Reading side chain substitutions in a minibinder against a Rhizobium PAS domain

The surface covered by the binder was mostly a set of β-strands, bordered by loops and a short stretch of helix, on a PAS domain-containing protein from Rhizobium. It mixed hydrophobic and aromatic side chains with polar groups and exposed backbone. The binder was an 82-residue minibinder with three helices.

Target sequence: MPDAAEAEIFTCSLADNALYADTAVARLFGLDPKETLLGMSPAAYLARVHAEDRANVAGLWMKAVADGLPYSGIYRVIGAAGAVRHVIAHGRCFRDRAGTPAHYAGIVYPWEGQFQLYAEEDVGRQPRLQ

Starting binder sequence: MFRRLSEEEEEEEEEEEEEEEEYSEIFDELFHSPEYEKLEYDMYEEMEEMDDGDPEEKAEAHAKFNRKMKKFFRRLLRKRLQ

The two are predicted to dock like this:
């Protein structure tokens, strides 16, 4: 059985275009852990998202950066052996003292539930914009 | 004539809905907590002290934040499992 407590944390510096993650996240996304520890672009991670999910994930990311609202989503990733896994990810973008988007902090973990396997847009539990 | 969902189908849907609600509650607690705000503020202060942009110092500050956040999230998860 997968490890239920494998929720993993990542952060992204928007100014440096660098996302920092440990070996566990690297394994989930099929990336080199030496590179993820030193920072890889968000685009490198997006390339490991299943092709059918990429536009939606990129859109949620850009919206979270632009308006600072929490991001939440379930999407498929391609691991090192080519295995497709569902993950659930949550995150928020924070601003510096000048009010500029500066950092994104997030949580990602394997999602094995059957409830929302068919449609990414059905994650309507995301907060509405006001 | 309507047929009700089977008891097995209703139980499976209930279990999945309960899992999603639990994760949503943990997510809300995490990102709206004073502890998270402090962790993010501390990382921001460290990054401000690194004006020269040393890549290895930046990576270590992020790794430190990530380790603290992971401990916090696991504590929240354990609390909800008890």
């Amino acid at each position: 059985m997968p490890d239920a407590a494998e929720a993993e944390i990542f952060t992204c510096s928007l100014a440096d275009n660098a996302l920092y993650a440990d070996t566990a996240v690297a394994r989930l996304f099929g990336l080199d852990p030496k590179e993820t520890l030193l920072g890889m672009s968000p685009a490198a991670y997006l390339a490991r998202v299943h092709a059918e999910d990429r536009a939606n994930v990129a859109g949620l990311w850009m919206k979270a950066v632009a308006d600072g609202l929490p991001y939440s989503g379930i999407y498929r990733v391609i691991g090192a052996a080519g295995a497709v896994r569902h993950v659930i990810a949550h995150g928020r973008c924070f601003r510096d003292r000048a009010g500029t988007p500066a950092h994104y902090a997030g949580i990602v973990y394997p999602w094995e539930g059957q409830f929302q396997l068919y449609a990414e847009e059905d994650v309507g539990r995301q907060p509405r914009l006001q | 004539m309507f047929r009700r969902l089977s008891e097995e189908e209703e139980e499976e849907e209930e279990e999945e809905e309960e899992e999603e609600e639990e994760y949503s509650e943990i997510f809300d607690e995490l990102f709206h907590s004073p502890e998270y705000e402090k962790l993010e503020y501390d990382m921001y202060e460290e990054m401000e002290e690194m004006d020269d942009g040393d890549p290895e110092e930046k990576a270590e500050a992020h790794a430190k934040f990530n380790r603290k956040m992971k401990k916090f999230f696991r504590r929240l998860l354990r609390k909800r499992l008890q």

All structures and binding effects described here were computed, and none was measured. Each trial made one substitution in the binder and was compared with the reference, meaning the best design up to that point.

Trial 1. N66L, in helix 3, was disfavored by the calculation. The asparagine had rested on target I9, F10 and T11 and hydrogen bonded to the backbone of target Y20. With leucine, the binder could not be placed with confidence. Leucine is similar in size but has no amide, so the likely cost was covering a polar backbone group without offering it a partner.

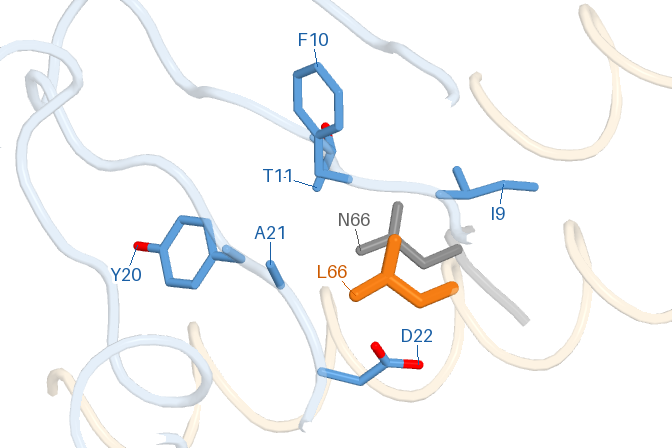
N66L is shown near target I9, F10, T11 and Y20, with the old side chain in gray, the new one in orange and target residues in blue. Only one of the repeated predictions is pictured each time, with dashes for its possible hydrogen bonds; the text goes by what most predictions agree on, which may be fewer bonds.

Trial 2. K58Y, also in helix 3, scored below the reference. The lysine had lain against target D16 and formed a salt bridge with it, whereas tyrosine found no lasting contact. A neutral ring was probably a poor substitute for a flexible, positive side chain beside a carboxylate.

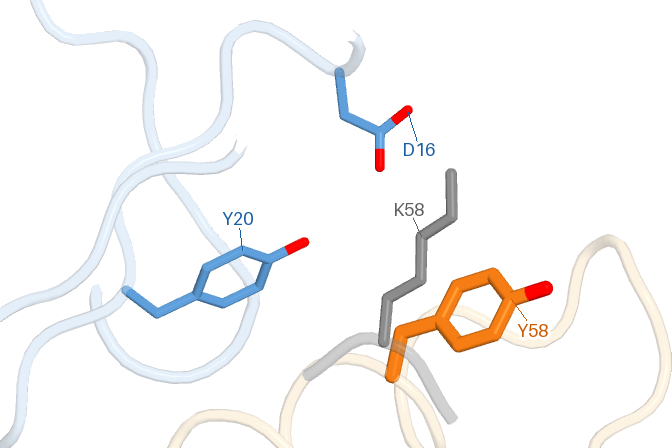
K58Y is shown with target D16 and Y20.

Trial 3. For A59E, the predicted effect was strongly negative. This helix 3 alanine had fitted against target Y20 and L38, and the glutamate variant gave no reliable binding arrangement. A longer, charged side chain presumably could not be accommodated on that hydrophobic spot, though the trial did not separate size from charge.

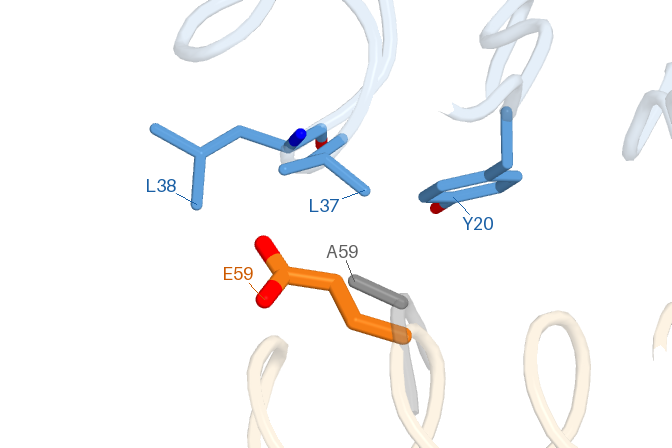
A59E is shown beside target Y20, L37 and L38.

Trial 4. L30I, in helix 1, scored about level with the reference. Neither isomer touched the target consistently. Binder F27 gained contact with target Y109, and binder M47 with target H103, but these brought no clear advantage and the leucine stayed.

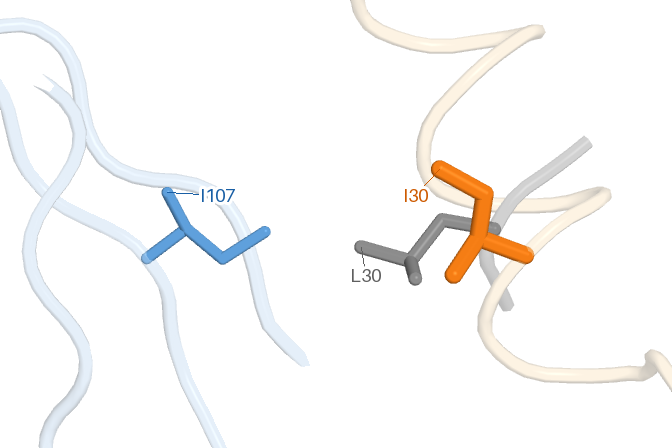
L30I is shown with target I107.

Trial 5. F65E, in helix 3, was neither favored nor disfavored. The phenylalanine had leaned on target T11, a contact that glutamate did not maintain. The binder shifted, and its Y23, F27 and M69 picked up target M1, Y109 and A105, respectively. Those gains may have offset the loss, or the ring may have contributed little. F65 was retained.

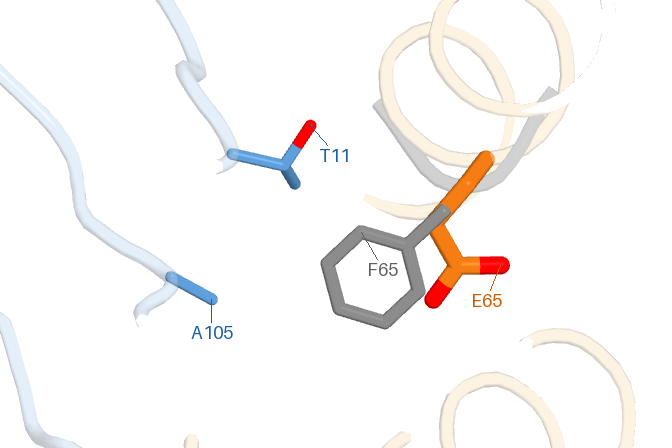
F65E is shown near target T11 and A105.

Trial 6. E19R, in helix 1, was favored by the calculation and became the reference. The glutamate had only grazed target W111. Arginine hydrogen bonded to the backbone of target A5 and P110 and lay against Y109. Its long side chain ends in several hydrogen bond donors, which plausibly let it link backbone carbonyls from distant parts of the target sequence. The binder also moved, bringing its E9 onto target Q114 and its E16 onto target E112 and G113, while its M43 lost packing with target H103.

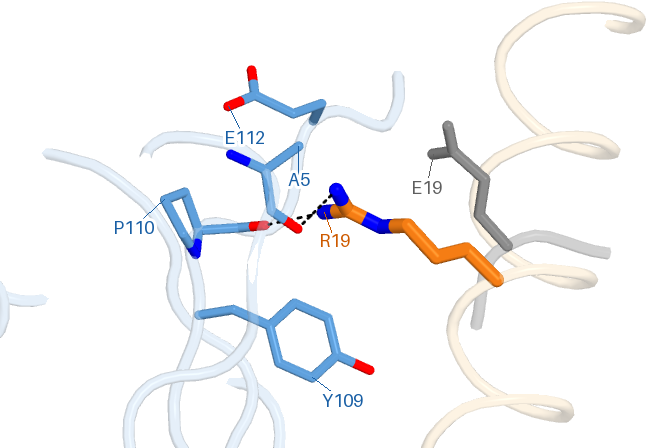
E19R is shown with target A5, Y109, P110 and E112, the old binder laid onto the new pose.

Trial 7. R74Y, in helix 3, had an essentially neutral predicted effect and was not kept. In the new reference, the arginine formed a salt bridge with target E6, while tyrosine merely brushed A5, E6 and A7. Packing of binder R19 on target Y109 and binder E20 on target W111 also disappeared. Unlike the charge pair at position 58, this one seemed dispensable.

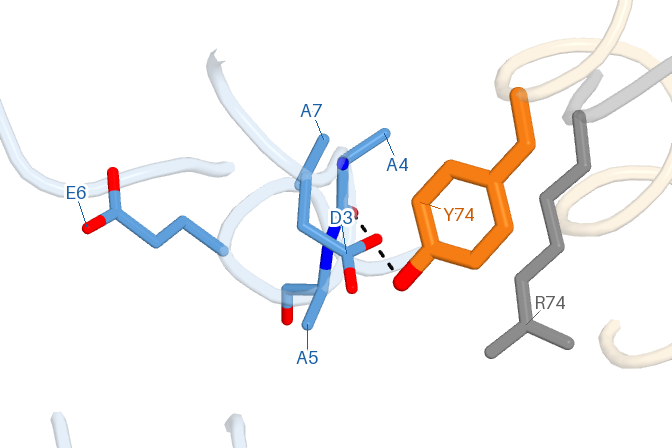
R74Y is shown alongside target residues D3 through A7.

Trial 8. R4M, in the binder's N-terminal loop, scored much like the reference and was left behind. Neither residue held a contact with the target, so removing the charge had little to disturb. Binder E20 lost contact with target H90 at no evident cost.

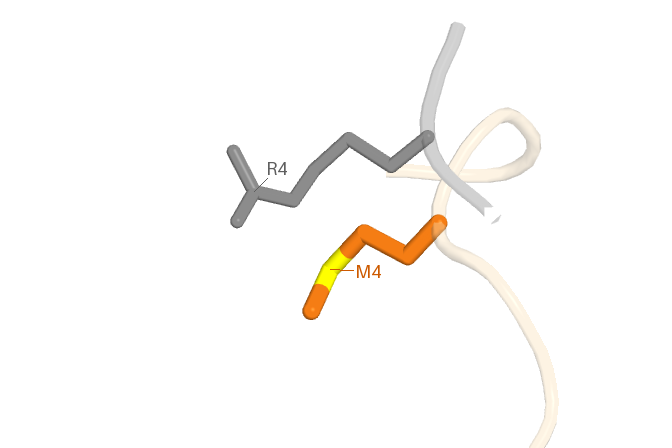
R4M is shown with no target residue close enough to be drawn.

Trial 9. With E12H, in helix 1, the prediction hardly moved. The glutamate's hydrogen bond to target Q114 gave way to a histidine that rested on target E112 and bonded to its backbone. Elsewhere, binder E13 and M43 gained contacts, while binder E9, E20 and Y44 lost some. It looked like an even exchange along the target loop, and E12 remained.

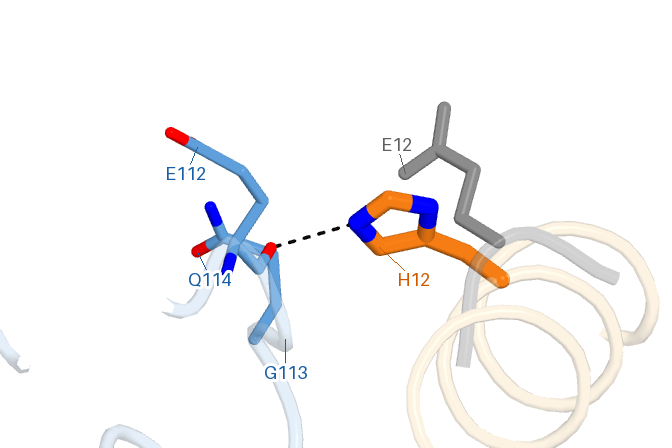
E12H is shown beside target E112, G113 and Q114.

Trial 10. The calculation disfavored K70Y, in helix 3. The lysine had both packed against target I9 and formed a salt bridge with target E8, and tyrosine preserved only the packing. The binder shifted so that its L77 reached target A4, but its E9 and E16 lost contacts with the target's E112 to Q114 stretch. The missing charge pair was a likely cause, perhaps compounded by the movement.

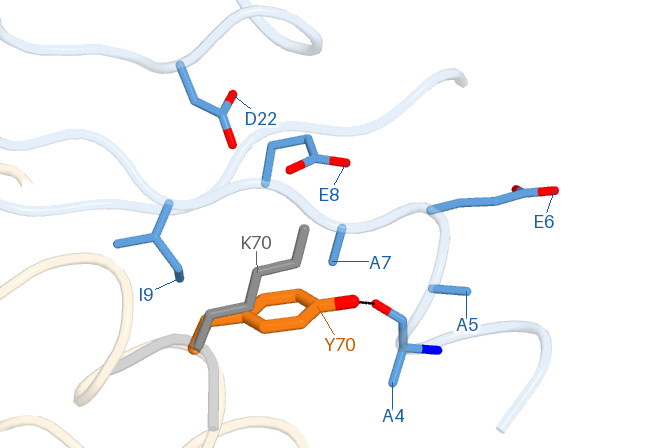
K70Y is shown near target E6, E8, I9 and D22.

Trial 11. H62Y, in helix 3, scored above the reference and replaced it. The histidine had hydrogen bonded to target T11 and rested on Y20. Tyrosine gave up that bond but spread over target T11, S13 and Y20, which suggested that broader coverage by a ring was worth more here. Farther away, binder E13 gained contact with target G113, and binder H32 lost its hydrogen bond to target R92.

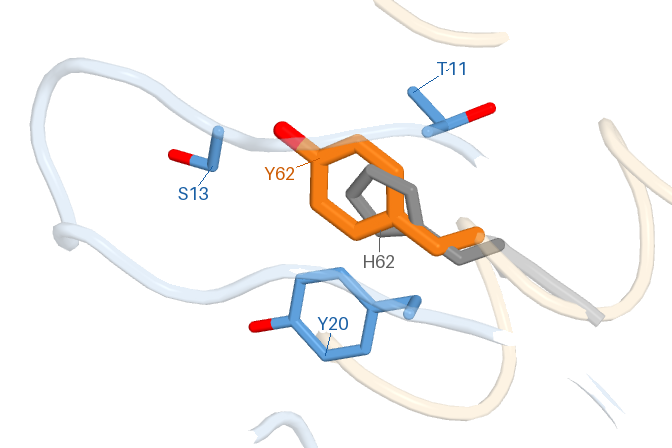
H62Y is shown with target T11, S13 and Y20.

Trial 12. Y62D, at the same position, scored far below the new reference. The ring's packing on target T11, S13 and Y20 gave way to a complex that could not be modelled confidently. Aspartate is short and charged, so it probably left the patch uncovered while being costly to take out of water. Both this result and the previous one fitted a preference for a large, neutral ring.

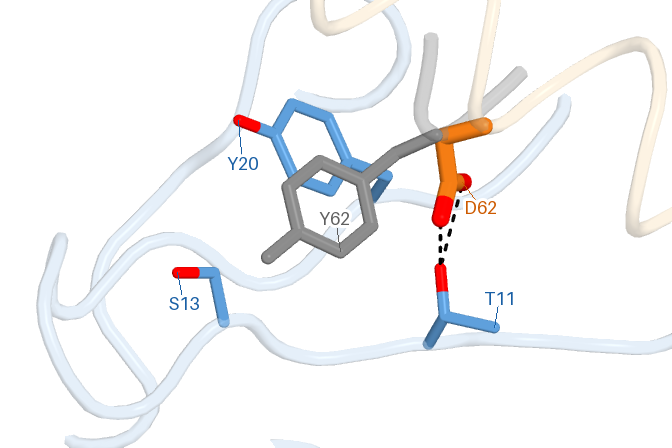
Y62D is shown against target T11, S13 and Y20.

Trial 13. E16P, in helix 1, made no clear difference to the prediction. The glutamate had touched target W111, E112 and G113 and hydrogen bonded to the E112 backbone. Proline kept only the packing on W111 and G113, and binder E13 lost its hold on target G113 and Q114. These loop contacts seemed to carry little weight, even with a residue that usually strains a helix. E16 stayed.

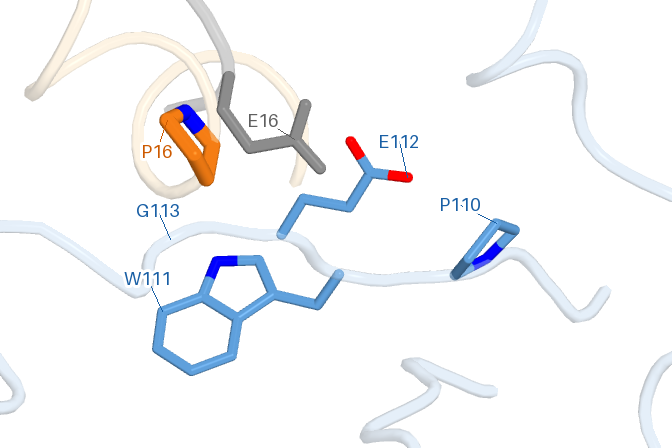
E16P is shown near target P110, W111, E112 and G113.

Trial 14. F73I, in helix 3, was heavily disfavored. The phenylalanine had spanned target A7 and I107, but isoleucine reached only I107. The binder shifted, and its E13 came away from target G113 and Q114. Because those same E13 contacts had been lost harmlessly in trial 13, the shorter reach at position 73 was the likelier explanation. Hydrophobicity alone did not appear to be enough.

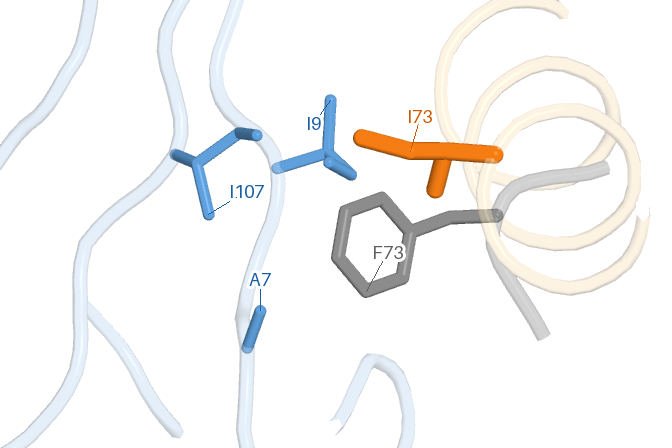
F73I is shown with target A7, I9 and I107.

Trial 15. R74K, in helix 3, scored on a par with the reference. Lysine preserved the salt bridge to target E6 and added some packing on it. Taken with the tyrosine result, this suggested a tolerant position, and the arginine was left in place.

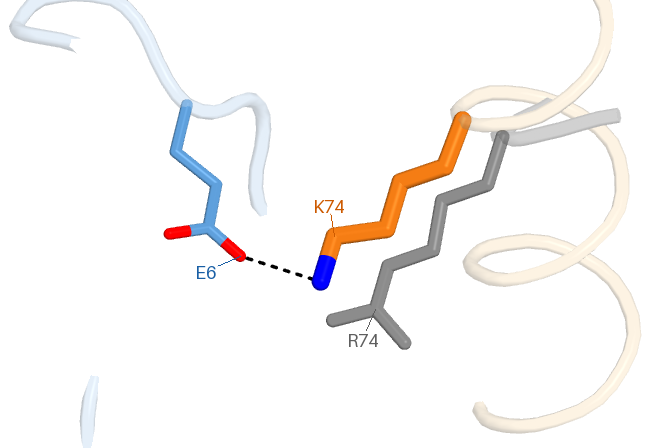
R74K is shown beside target E6.

Trial 16. The predicted effect of Y44F, in helix 2, was negligible. Removing the hydroxyl ended a hydrogen bond to target H103, and the ring moved from that residue onto target F94, R95, D96 and A102. Binder D28 gained a salt bridge to target R92, and binder F27 and E40 added packing. Meanwhile, binder F31 and Y36 left target F94, and Y36 lost its own bond to H103. The gains and losses apparently balanced, and Y44 was retained.

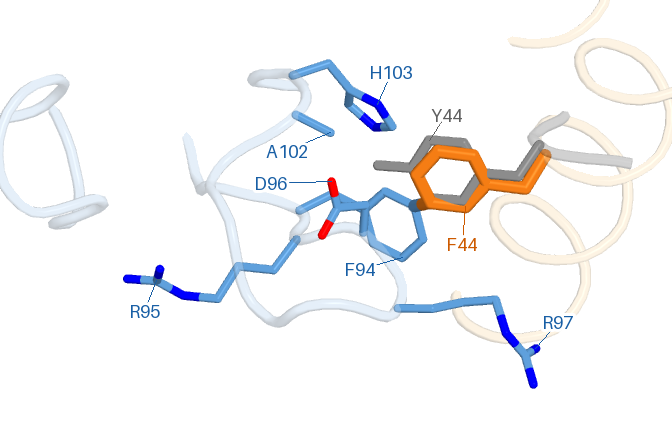
Y44F is shown with target F94 through R97, A102 and H103.

Trial 17. F2R, in the N-terminal loop, came out about even and was not adopted. Neither side chain settled on the target. As at position 4, a large change in chemistry had little predicted consequence away from the interface.

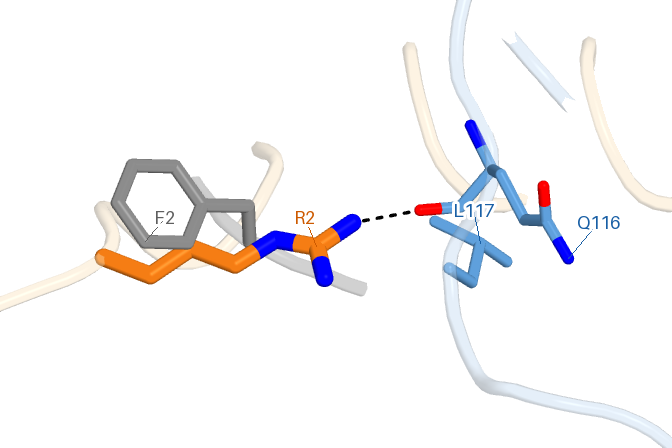
F2R is shown near target Q116 and L117, the old binder laid onto the new pose.

Trial 18. For M43F, in helix 2, the predicted effect was positive, and the variant became the reference. The methionine had made only glancing contact with target H103, and phenylalanine had no persistent target partner. Binder H32 regained its hydrogen bond to target R92 and binder K70 reached target E6, while binder F27 and F31 lost contact with target G106 and R92, respectively. These contacts did not explain the gain. Better packing within the binder was one untested possibility.

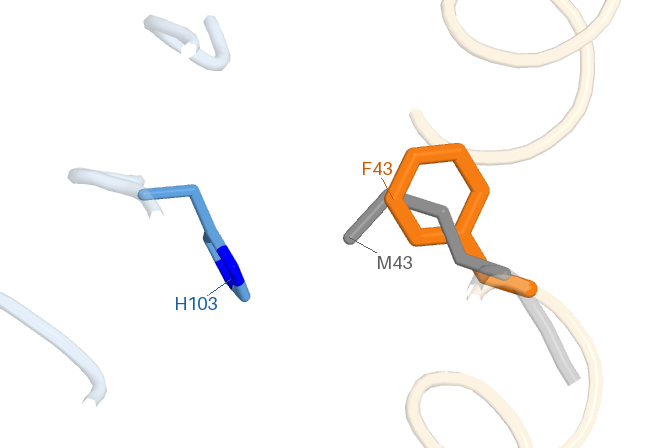
M43F is shown with target H103.

Trial 19. F27Y, in helix 1, scored below the reference. Both rings lay on target H90, G91, R92 and I107, and tyrosine added a hydrogen bond to the G91 backbone. Binder F31, F43 and Y62 gained contacts too, while binder Y36 and E40 lost theirs with target H103 and binder K70 left target E6. The new bond may not have repaid the cost of removing a hydroxyl from water, or the rearrangement may have been responsible.

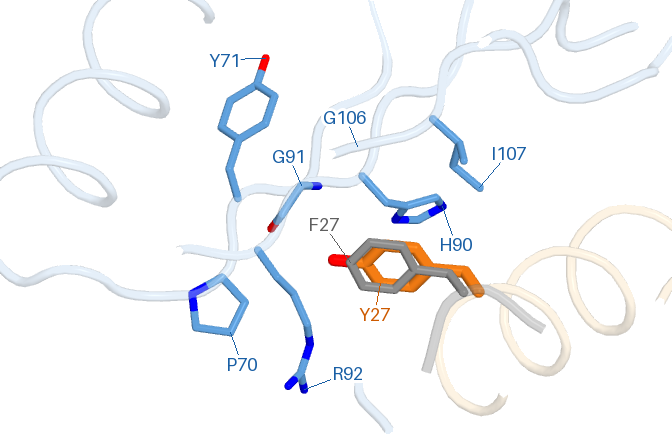
F27Y is shown near target H90, G91, R92 and I107.

The best design overall came from trial 18 and carried E19R, H62Y and M43F. It scored far above the starting binder, and its interface was predicted with confidence.

Final binder sequence: MFRRLSEEEEEEEEEEEEREEEYSEIFDELFHSPEYEKLEYDFYEEMEEMDDGDPEEKAEAYAKFNRKMKKFFRRLLRKRLQ

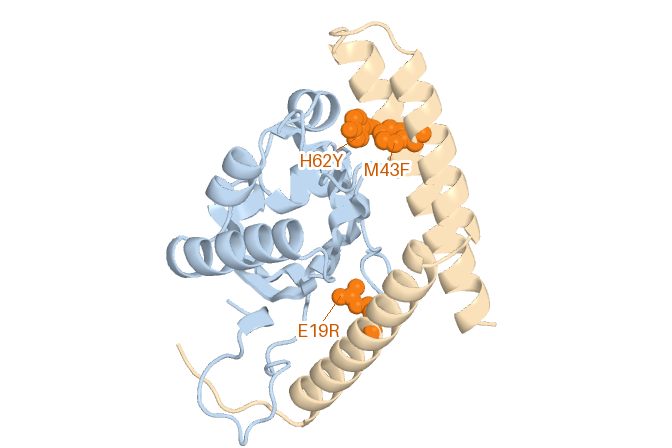
The whole final complex is shown with the target in pale blue, the binder in pale orange and the side chains that differ from the start as orange spheres.

For this target, the predictions favored a closely fitted helix 3 on the binder. That meant a small alanine at 59 against target Y20 and L38, tyrosine at 62 across target T11, S13 and Y20, asparagine at 66 bonding to the target Y20 backbone, and phenylalanine at 73 spanning target A7 and I107. Lysines at 58 and 70 supplied positive partners for target D16 and E8. On helix 1, the calculation preferred arginine at 19 to reach the backbone of target A5 and P110, and phenylalanine at 27 over target H90 to R92 and I107. It also favored phenylalanine at 43, for reasons the contacts left open.

Binder positions 2, 4, 12, 16, 30, 44, 65 and 74 tolerated the substitutions tried. The changes to avoid, going by the predictions, were above all an acidic side chain at 59 or 62 and isoleucine in place of the ring at 73. Losing the amide at 66, trading either lysine for tyrosine, and adding a hydroxyl at 27 were also disfavored.